Designing a minibinder against a bacterial MaoC-like domain-containing protein

The binder covers a stretch of the target's β-strands and their neighbouring loops, where arginines and aspartates lie among small residues such as alanine and glycine. It has 81 residues and meets this surface mainly through its first two helices.

Target sequence: MTAPSVHEEPKATGTPEYVYAEDLMPDQAWDLGSHRLTEEEIVSFARQWDPHFFHIDPERAAAEGHFGGLIASGLQTLGVYQRLWAEQLSGHLRLIAGAGLDDVRFRRPVRPGDRLTGRSAVTSVDLEPARRRGRVGLRGALRNQHGEPVLGLASSVYVEMRVA

Starting binder: MSRSELFKEFMREQAAFEAADLKENPDDPKLLKSVQNFALTVAKSMKDPDDAREILEYLARELAGNPEFREFAREVFGLEA

Predicted complex (target, then binder):
């Protein structure tokens, strides 16, 4: 894979360096980098996709919300993970499609100014030669700037196999 | 940190999170299934059996108070308390 800048895997000679299902192995993990969520981002996302008052209205969230202030939508938090994952792996992974998200848990609220840091790990690779793809199992997580868990998930993607 | 070392650290963190969630909500069948699936993932994905055993033993100790997980750990991995 071109491969996260701190981790490297095999490359095709003389052509764009693509990562295929055969190049992925269980016991591989990546730091995905970080993203700081701003209040503006939180409100903008929630107005479009998750318009609960505690995601939109800081004053009302502080006065009436169960979290004592504005918090990000869980859907946005999942989106941050996916963005970091895609940025780390985009351009070189022969991704076919997401196959599923499983066991998504929002472990801690995310507040304006929080810095979310991602990690991802390959937990399985099941090659399907008849369909020329592999099903790749993943675990992912986000932590905040204090090292506290924010998000955990299991997921899977289909990745191309090399043409034989 | 190497990808293999990062993987070990990440899986230890996930074990702690899975155990804490089930301890806080011990009667939740989804959380029980989640930690059972995580334990199976540890066994399948970690290449060093000592690393896998460390995590599985951690889960068995942390969740010894959960009868269903205790039985699972004994039956599937041969682990006690």
């Amino acid at each position: 894979m071109t491969a996260p800048s701190v981790h490297e895997e095999p490359k095709a000679t003389g052509t764009p360096e693509y990562v295929y299902a055969e190049d992925l192995m269980p016991d591989q993990a990546w730091d995905l980098g970080s993203h700081r969520l701003t209040e503006e981002e939180i409100v903008s996302f929630a107005r479009q996709w998750d318009p609960h008052f505690f995601h939109i209205d800081p004053e009302r969230a502080a006065a009436e919300g169960h979290f004592g202030g504005l918090i990000a939508s869980g859907l946005q938090t999942l989106g941050v993970y996916q963005r970091l994952w895609a940025e780390q792996l985009s351009g070189h992974l022969r991704l076919i499609a997401g196959a599923g998200l499983d066991d998504v848990r929002f472990r801690r609220p995310v507040r304006p100014g929080d810095r979310l840091t991602g990690r991802s790990a390959v937990t399985s690779v099941d090659l399907e030669p008849a369909r020329r793809r592999g099903r790749v199992g993943l675990r992912g997580a986000l932590r905040n700037q204090h090292g506290e868990p924010v998000l955990g998930l299991a997921s899977s993607v289909y990745v191309e196999m090399r043409v034989a | 940190m190497s990808r293999s070392e990062l993987f070990k650290e990440f899986m230890r963190e996930q074990a702690a999170f899975e155990a804490a969630d089930l301890k806080e909500n011990p009667d939740d069948p989804k959380l029980l299934k989640s930690v059972q699936n995580f334990a199976l993932t540890v066994a399948k994905s970690m290449k060093d059996p000592d690393d896998a055993r460390e995590i599985l033993e951690y889960l068995a100790r942390e969740l010894a108070g959960n009868p269903e997980f205790r039985e699972f750990a004994r039956e599937v991995f041969g682990l006690e308390a």

Structures and effects on binding are all computed, with each verdict resting on how a structure prediction model rates the interface. Every swap is made in the binder, and each variant is compared with the working design, the best so far.

1. What does Met1→Gln + Leu6→Ile do? Met1 has no steady contact, while Leu6, in helix 1, rests against the target's Ala29, Trp30, Asp31 and Arg119. The pair is predicted to be neutral and is not kept. Gln1 stays free, and Ile6 holds only Ala29 and Arg119, while the binder's Ser4 gains a hydrogen bond to the target's Asp27. Losses and gains may roughly cancel.

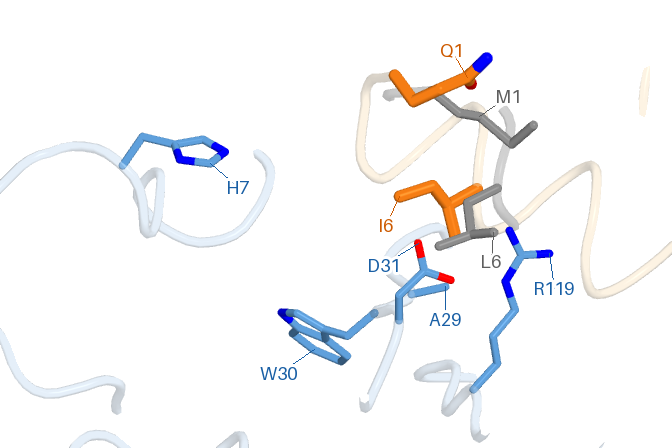
Leu6→Ile + Met1→Gln with the target's Ala29, Trp30, Asp31 and Arg119; close-ups show old side chains in gray, new ones in orange and target residues in blue. Only one of the repeated predictions is pictured each time, with dashes for its possible hydrogen bonds; some don't hold up in repeat predictions, and the text doesn't count them.

2. How about Met1→His + Glu9→Ile? Glu9, in helix 1, forms a salt bridge with the target's Arg119, and Met1 has no regular partner. Predicted affinity decreases, so the starting design stays. His1 finds no partner either, and Ile9 only grazes Arg119. The lost charge pair is the likelier cause.

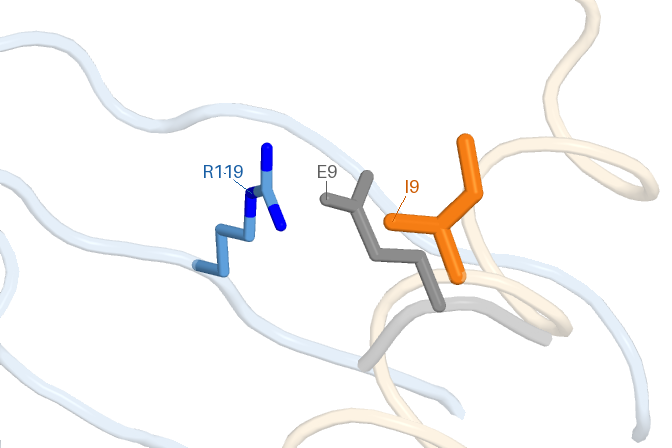
Glu9→Ile beside the target's Arg119.

3. What follows from Phe7→Leu + Phe17→His? Both sit in helix 1, Phe7 against the target's Asp27, Ala29 and Ala121, and Phe17 against Arg107 and Pro149. This variant is expected to be a much weaker binder and is dropped. Leu7 no longer reaches Ala121, while His17 retains both partners. So modest a change in contacts does not explain so large a loss.

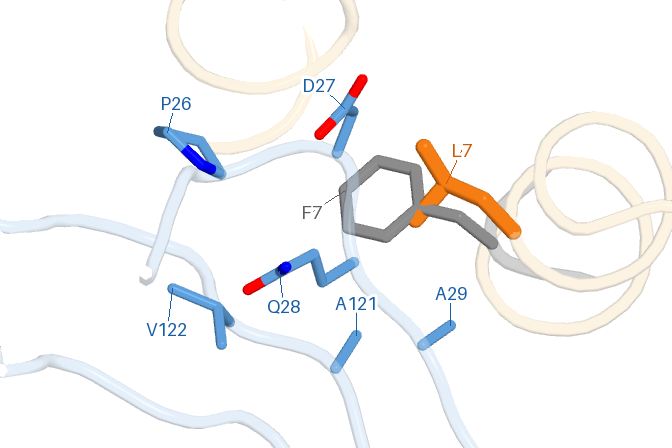
Phe7→Leu with the target's Asp27, Ala29 and Ala121.

4. What happens with Glu18→Trp? This helix 1 glutamate makes salt bridges with the target's Arg105 and Arg139, but also lies near the negative Asp103. The modelled interaction gets stronger, and Trp18 enters the working design. It lies against Asp103 and Arg105, and the binder's Phe17 gains Arg105, Leu151 and Gly152. Relieving the repulsion and laying a broad ring against an arginine probably outweigh the lost salt bridges.

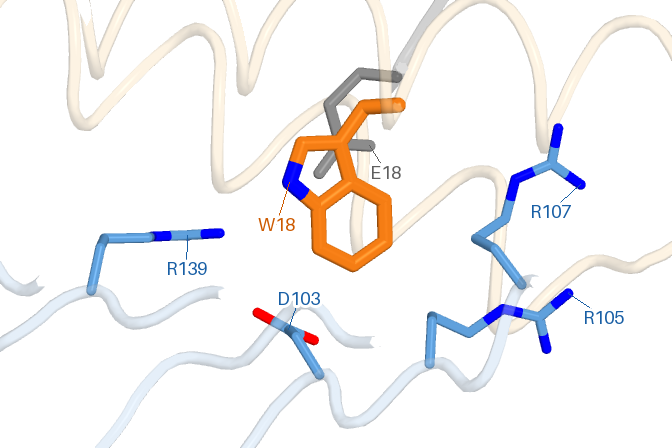
Glu18→Trp among the target's Asp103, Arg105, Arg107 and Arg139.

5. Where does Ser4→Tyr + Phe10→Lys lead? In helix 1, Ser4 just brushes the target's Asp27, whereas Phe10 lies on Arg119, Ala121, Arg139, Gly140 and Ala141. The pair is predicted to be severely damaging and is discarded. The binder can no longer be placed with confidence, so its contacts are unknown. Plausibly, lysine fails to cover the small residues and is repelled by the flanking arginines, though Tyr4 may contribute.

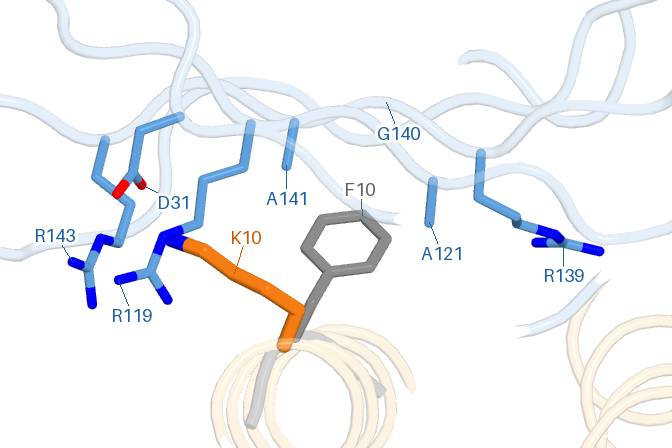
Phe10→Lys, overlaid on the working design's pose, with the target's Arg119, Ala121, Arg139 and Ala141.

6. What of Ser4→Gly + Glu9→Lys? Ser4 is at the fringe of the target's Asp27, and Glu9 pairs with Arg119. Predicted affinity decreases, and neither swap is kept. Gly4 still skims Asp27, but Lys9 brings a positive charge close to Arg119, and the binder's Leu6 loses Asp31. Turning attraction into repulsion is the probable cost.

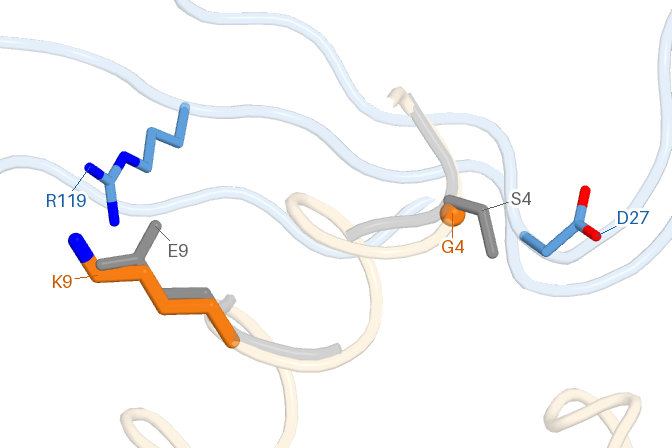
Glu9→Lys + Ser4→Gly with the target's Arg119 and Asp27.

7. And Glu9→Lys alone, at that same salt bridge to the target's Arg119? It is predicted to be strongly deleterious, and Glu9 stays. The binder adopts a different pose, in which Lys9 has no lasting contact. This isolates the swap and suggests that the acid helps set the binder's position. Why the loss was smaller alongside Gly4 is unclear.

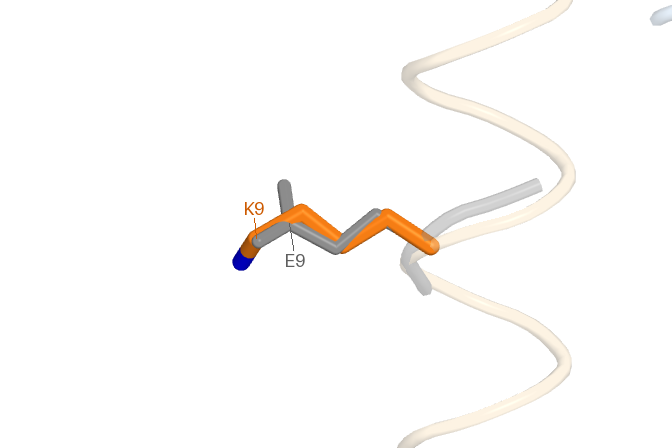
Glu9→Lys, with the two binders superimposed and no target residue drawn.

8. What comes of Phe17→Leu + Leu31→Tyr? Phe17 now touches the target's Arg105, Arg107, Pro149, Leu151 and Gly152, and Leu31, in helix 2, leans on Arg105. The modelled interaction gets weaker, leaving the working design unchanged. Leu17 holds only Arg107 and Pro149, Tyr31 stays on Arg105, and the binder's Glu24 loses a salt bridge to Arg107. Disturbance around Arg107 may matter, but neither swap can be singled out.

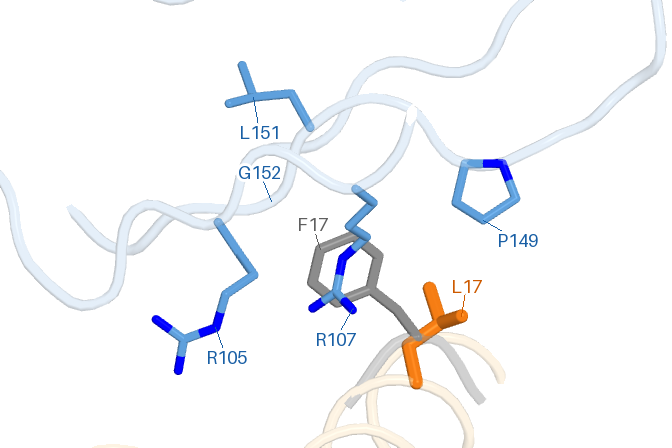
Phe17→Leu with the target's Arg105, Arg107, Pro149, Leu151 and Gly152.

9. How does Arg3→Gln + Gln14→Glu fare? Both helix 1 residues make only glancing contacts, Arg3 with the target's Asp27, Ala29 and Trp30, and Gln14 with Gly140, Ala141 and Gly152. Predicted affinity increases, and both swaps are carried forward. Gln3 settles against Gln28, Glu14 forms a salt bridge with Arg107, and the binder's Trp18 also reaches Arg107, although Phe17 gives up its added contacts. Both swaps make the binder more negative, which plausibly suits this arginine-rich face.

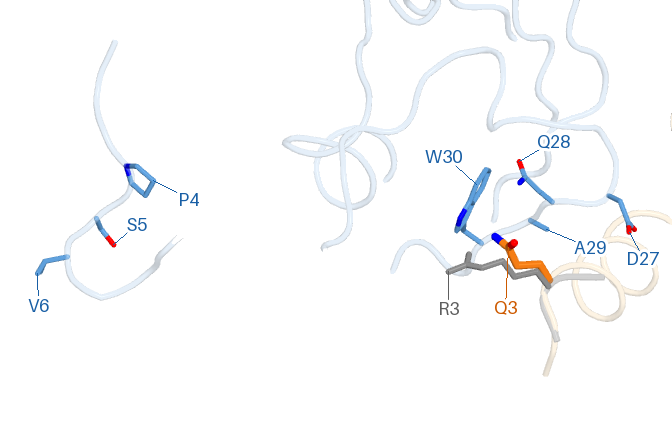
Arg3→Gln with the target's Asp27, Gln28, Ala29 and Trp30.

10. What about Phe38→Asp, where a helix 2 ring rests on the target's Arg139? The result is expected to be a far weaker binder, so Phe38 remains. Asp38 makes salt bridges with Arg105 and Arg139 but sits near Asp103, much as Glu18 once did. The binder's Trp18 also loses its hold on Asp103, Arg105 and Arg107. The new charge pairs apparently cannot repay the repulsion and lost packing.

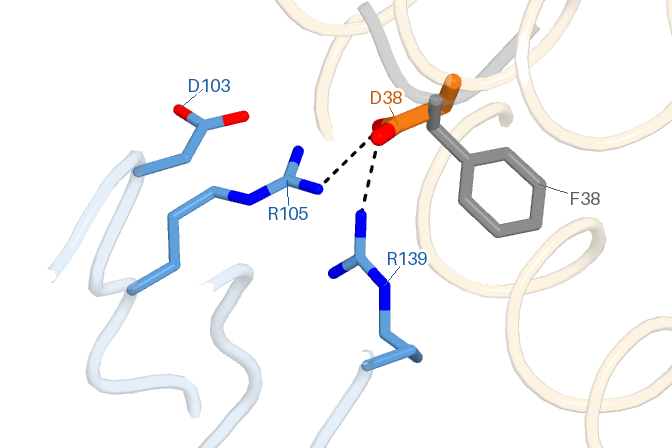
Phe38→Asp with the target's Asp103, Arg105 and Arg139.

11. What is the effect of Phe7→Asn + Phe17→Ala? Phe7 covers the target's Asp27, Ala29 and Ala121, and Phe17 touches Arg107 and Pro149. The pair is predicted to be advantageous and joins the working design. Asn7 hydrogen-bonds to Asp27, and Ala17 retains both partners. The binder's Phe10, Glu14 and Asp21 gain packing on Ser120, Ala141 and Arg105, respectively. Perhaps the helix seats more closely, though smaller size alone is no explanation, given variants 3 and 8.

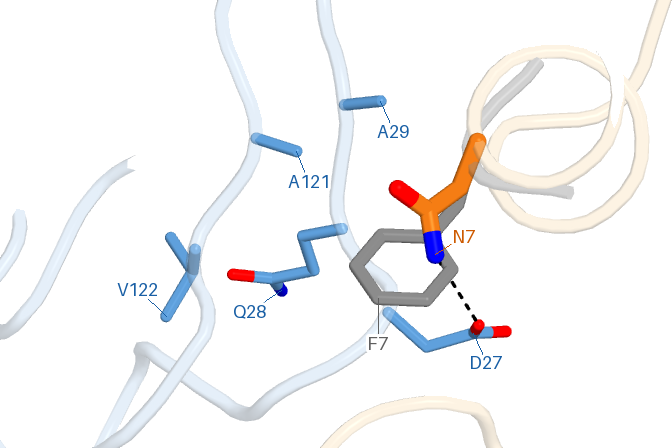
Phe7→Asn with the target's Asp27, Ala29 and Ala121.

12. Does Asn25→Gln change anything? This residue, in the loop after helix 1, only just reaches the target's Arg105. The swap is predicted to be tolerated, with no clear gain, and is not adopted. The longer Gln25 hydrogen-bonds to Arg105, but such a bond at the interface's edge may be worth little more than one to water.

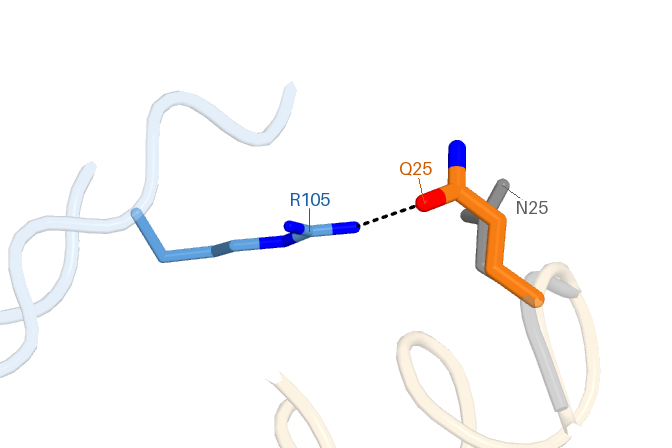
Asn25→Gln beside the target's Arg105.

13. How does the interface respond to Glu9→Tyr + Glu13→Gly? Both helix 1 glutamates pair with the target's Arg119, and Glu13 also pairs with Arg143. The modelled interaction gets weaker, and both acids stay. Tyr9 scarcely meets Arg119, and Gly13 retains only a backbone hydrogen bond to Arg143. The missing salt bridges are the likely reason, and glycine may also loosen the helix.

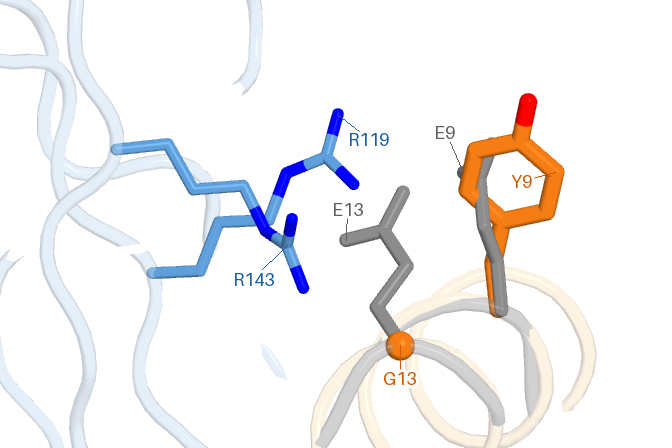
Glu13→Gly + Glu9→Tyr with the target's Arg119 and Arg143.

14. What does Asn7→Asp + Thr41→Leu bring? Asn7 hydrogen-bonds to the target's Asp27, and Thr41, in helix 2, rests on Thr123. Predicted affinity decreases sharply, and the variant is set aside. Asp7 still touches Asp27, but the hydrogen bonds to it from binder positions 4 and 7 vanish. Leu41 keeps Thr123 and adds Arg139. Aspartate lacks asparagine's donor group and adds a like charge, which makes it the likelier culprit, though it is not tested alone.

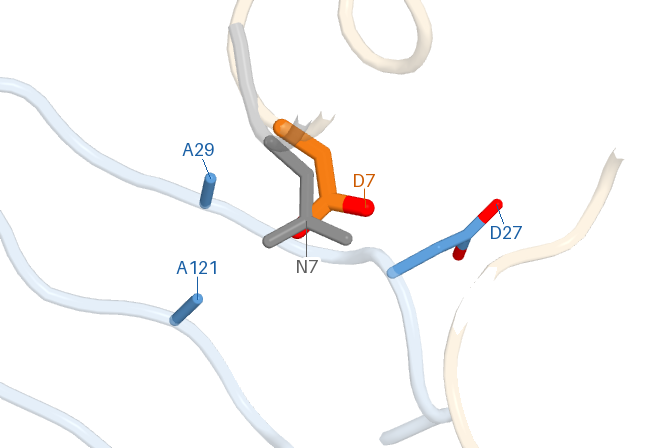
Asn7→Asp with the target's Asp27, Ala29 and Ala121.

15. What results from Met11→Ala + Phe38→Tyr? Met11, in helix 1, lightly touches the target's Ala121 and Thr123, and Phe38 lies on Arg139. The pair is predicted to be deleterious and is not kept. Ala11 grazes Arg139, Tyr38 stays against it, and the binder's Asn7 and Thr41 gain contacts there, while Asp21 loses its packing on Arg105. These shifts do not readily account for the decline.

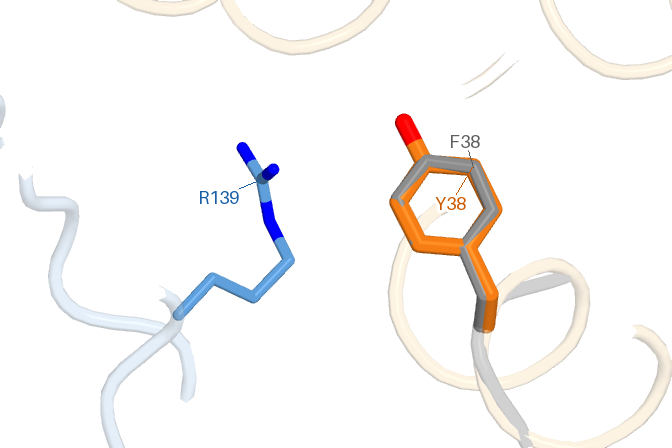
Phe38→Tyr beside the target's Arg139.

The best design overall is variant 11, which carries Arg3→Gln + Phe7→Asn + Gln14→Glu + Phe17→Ala + Glu18→Trp. It is expected to be a much stronger binder than the starting design, and its interface is predicted with confidence.

Final binder: MSQSELNKEFMREEAAAWAADLKENPDDPKLLKSVQNFALTVAKSMKDPDDAREILEYLARELAGNPEFREFAREVFGLEA

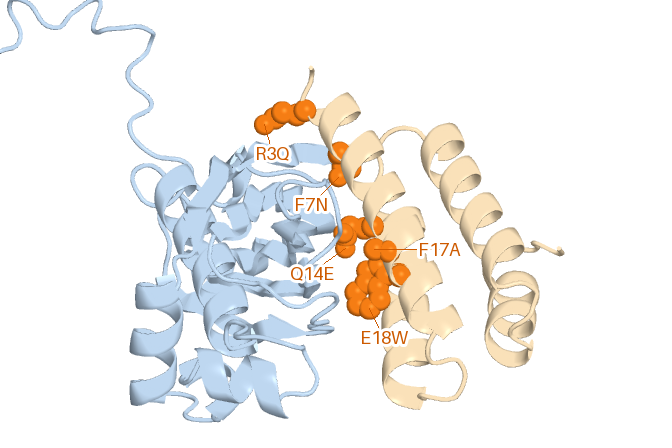
The final complex, with the target in pale blue, the binder in pale orange and side chains that differ from the start as orange spheres.

What, then, does this target want? The predictions favor a helix 1 that combines acids with well-placed rings. Glutamates at binder positions 9, 13 and 14, with Asp21, pair with the target's Arg119, Arg143, Arg107 and Arg105. Phe10 covers the patch around Ala121, Gly140 and Ala141, Trp18 lies over Asp103, Arg105 and Arg107, and Phe38 from helix 2 rests on Arg139. Facing the target's Asp27, the favored residue at position 7 is a neutral hydrogen-bond donor, asparagine, which arrived together with a small alanine at 17. The evidence is most direct for positions 9, 18 and 38, each of which was changed alone.

The predictions argue against lysine at 9 and probably at 10, and against stripping the acids that face Arg119. They also disfavor acids close to the target's own aspartates, at 18 and 38 beside Asp103 and probably at 7 beside Asp27. Beside Asp103, that holds even when the acid forms salt bridges with nearby arginines.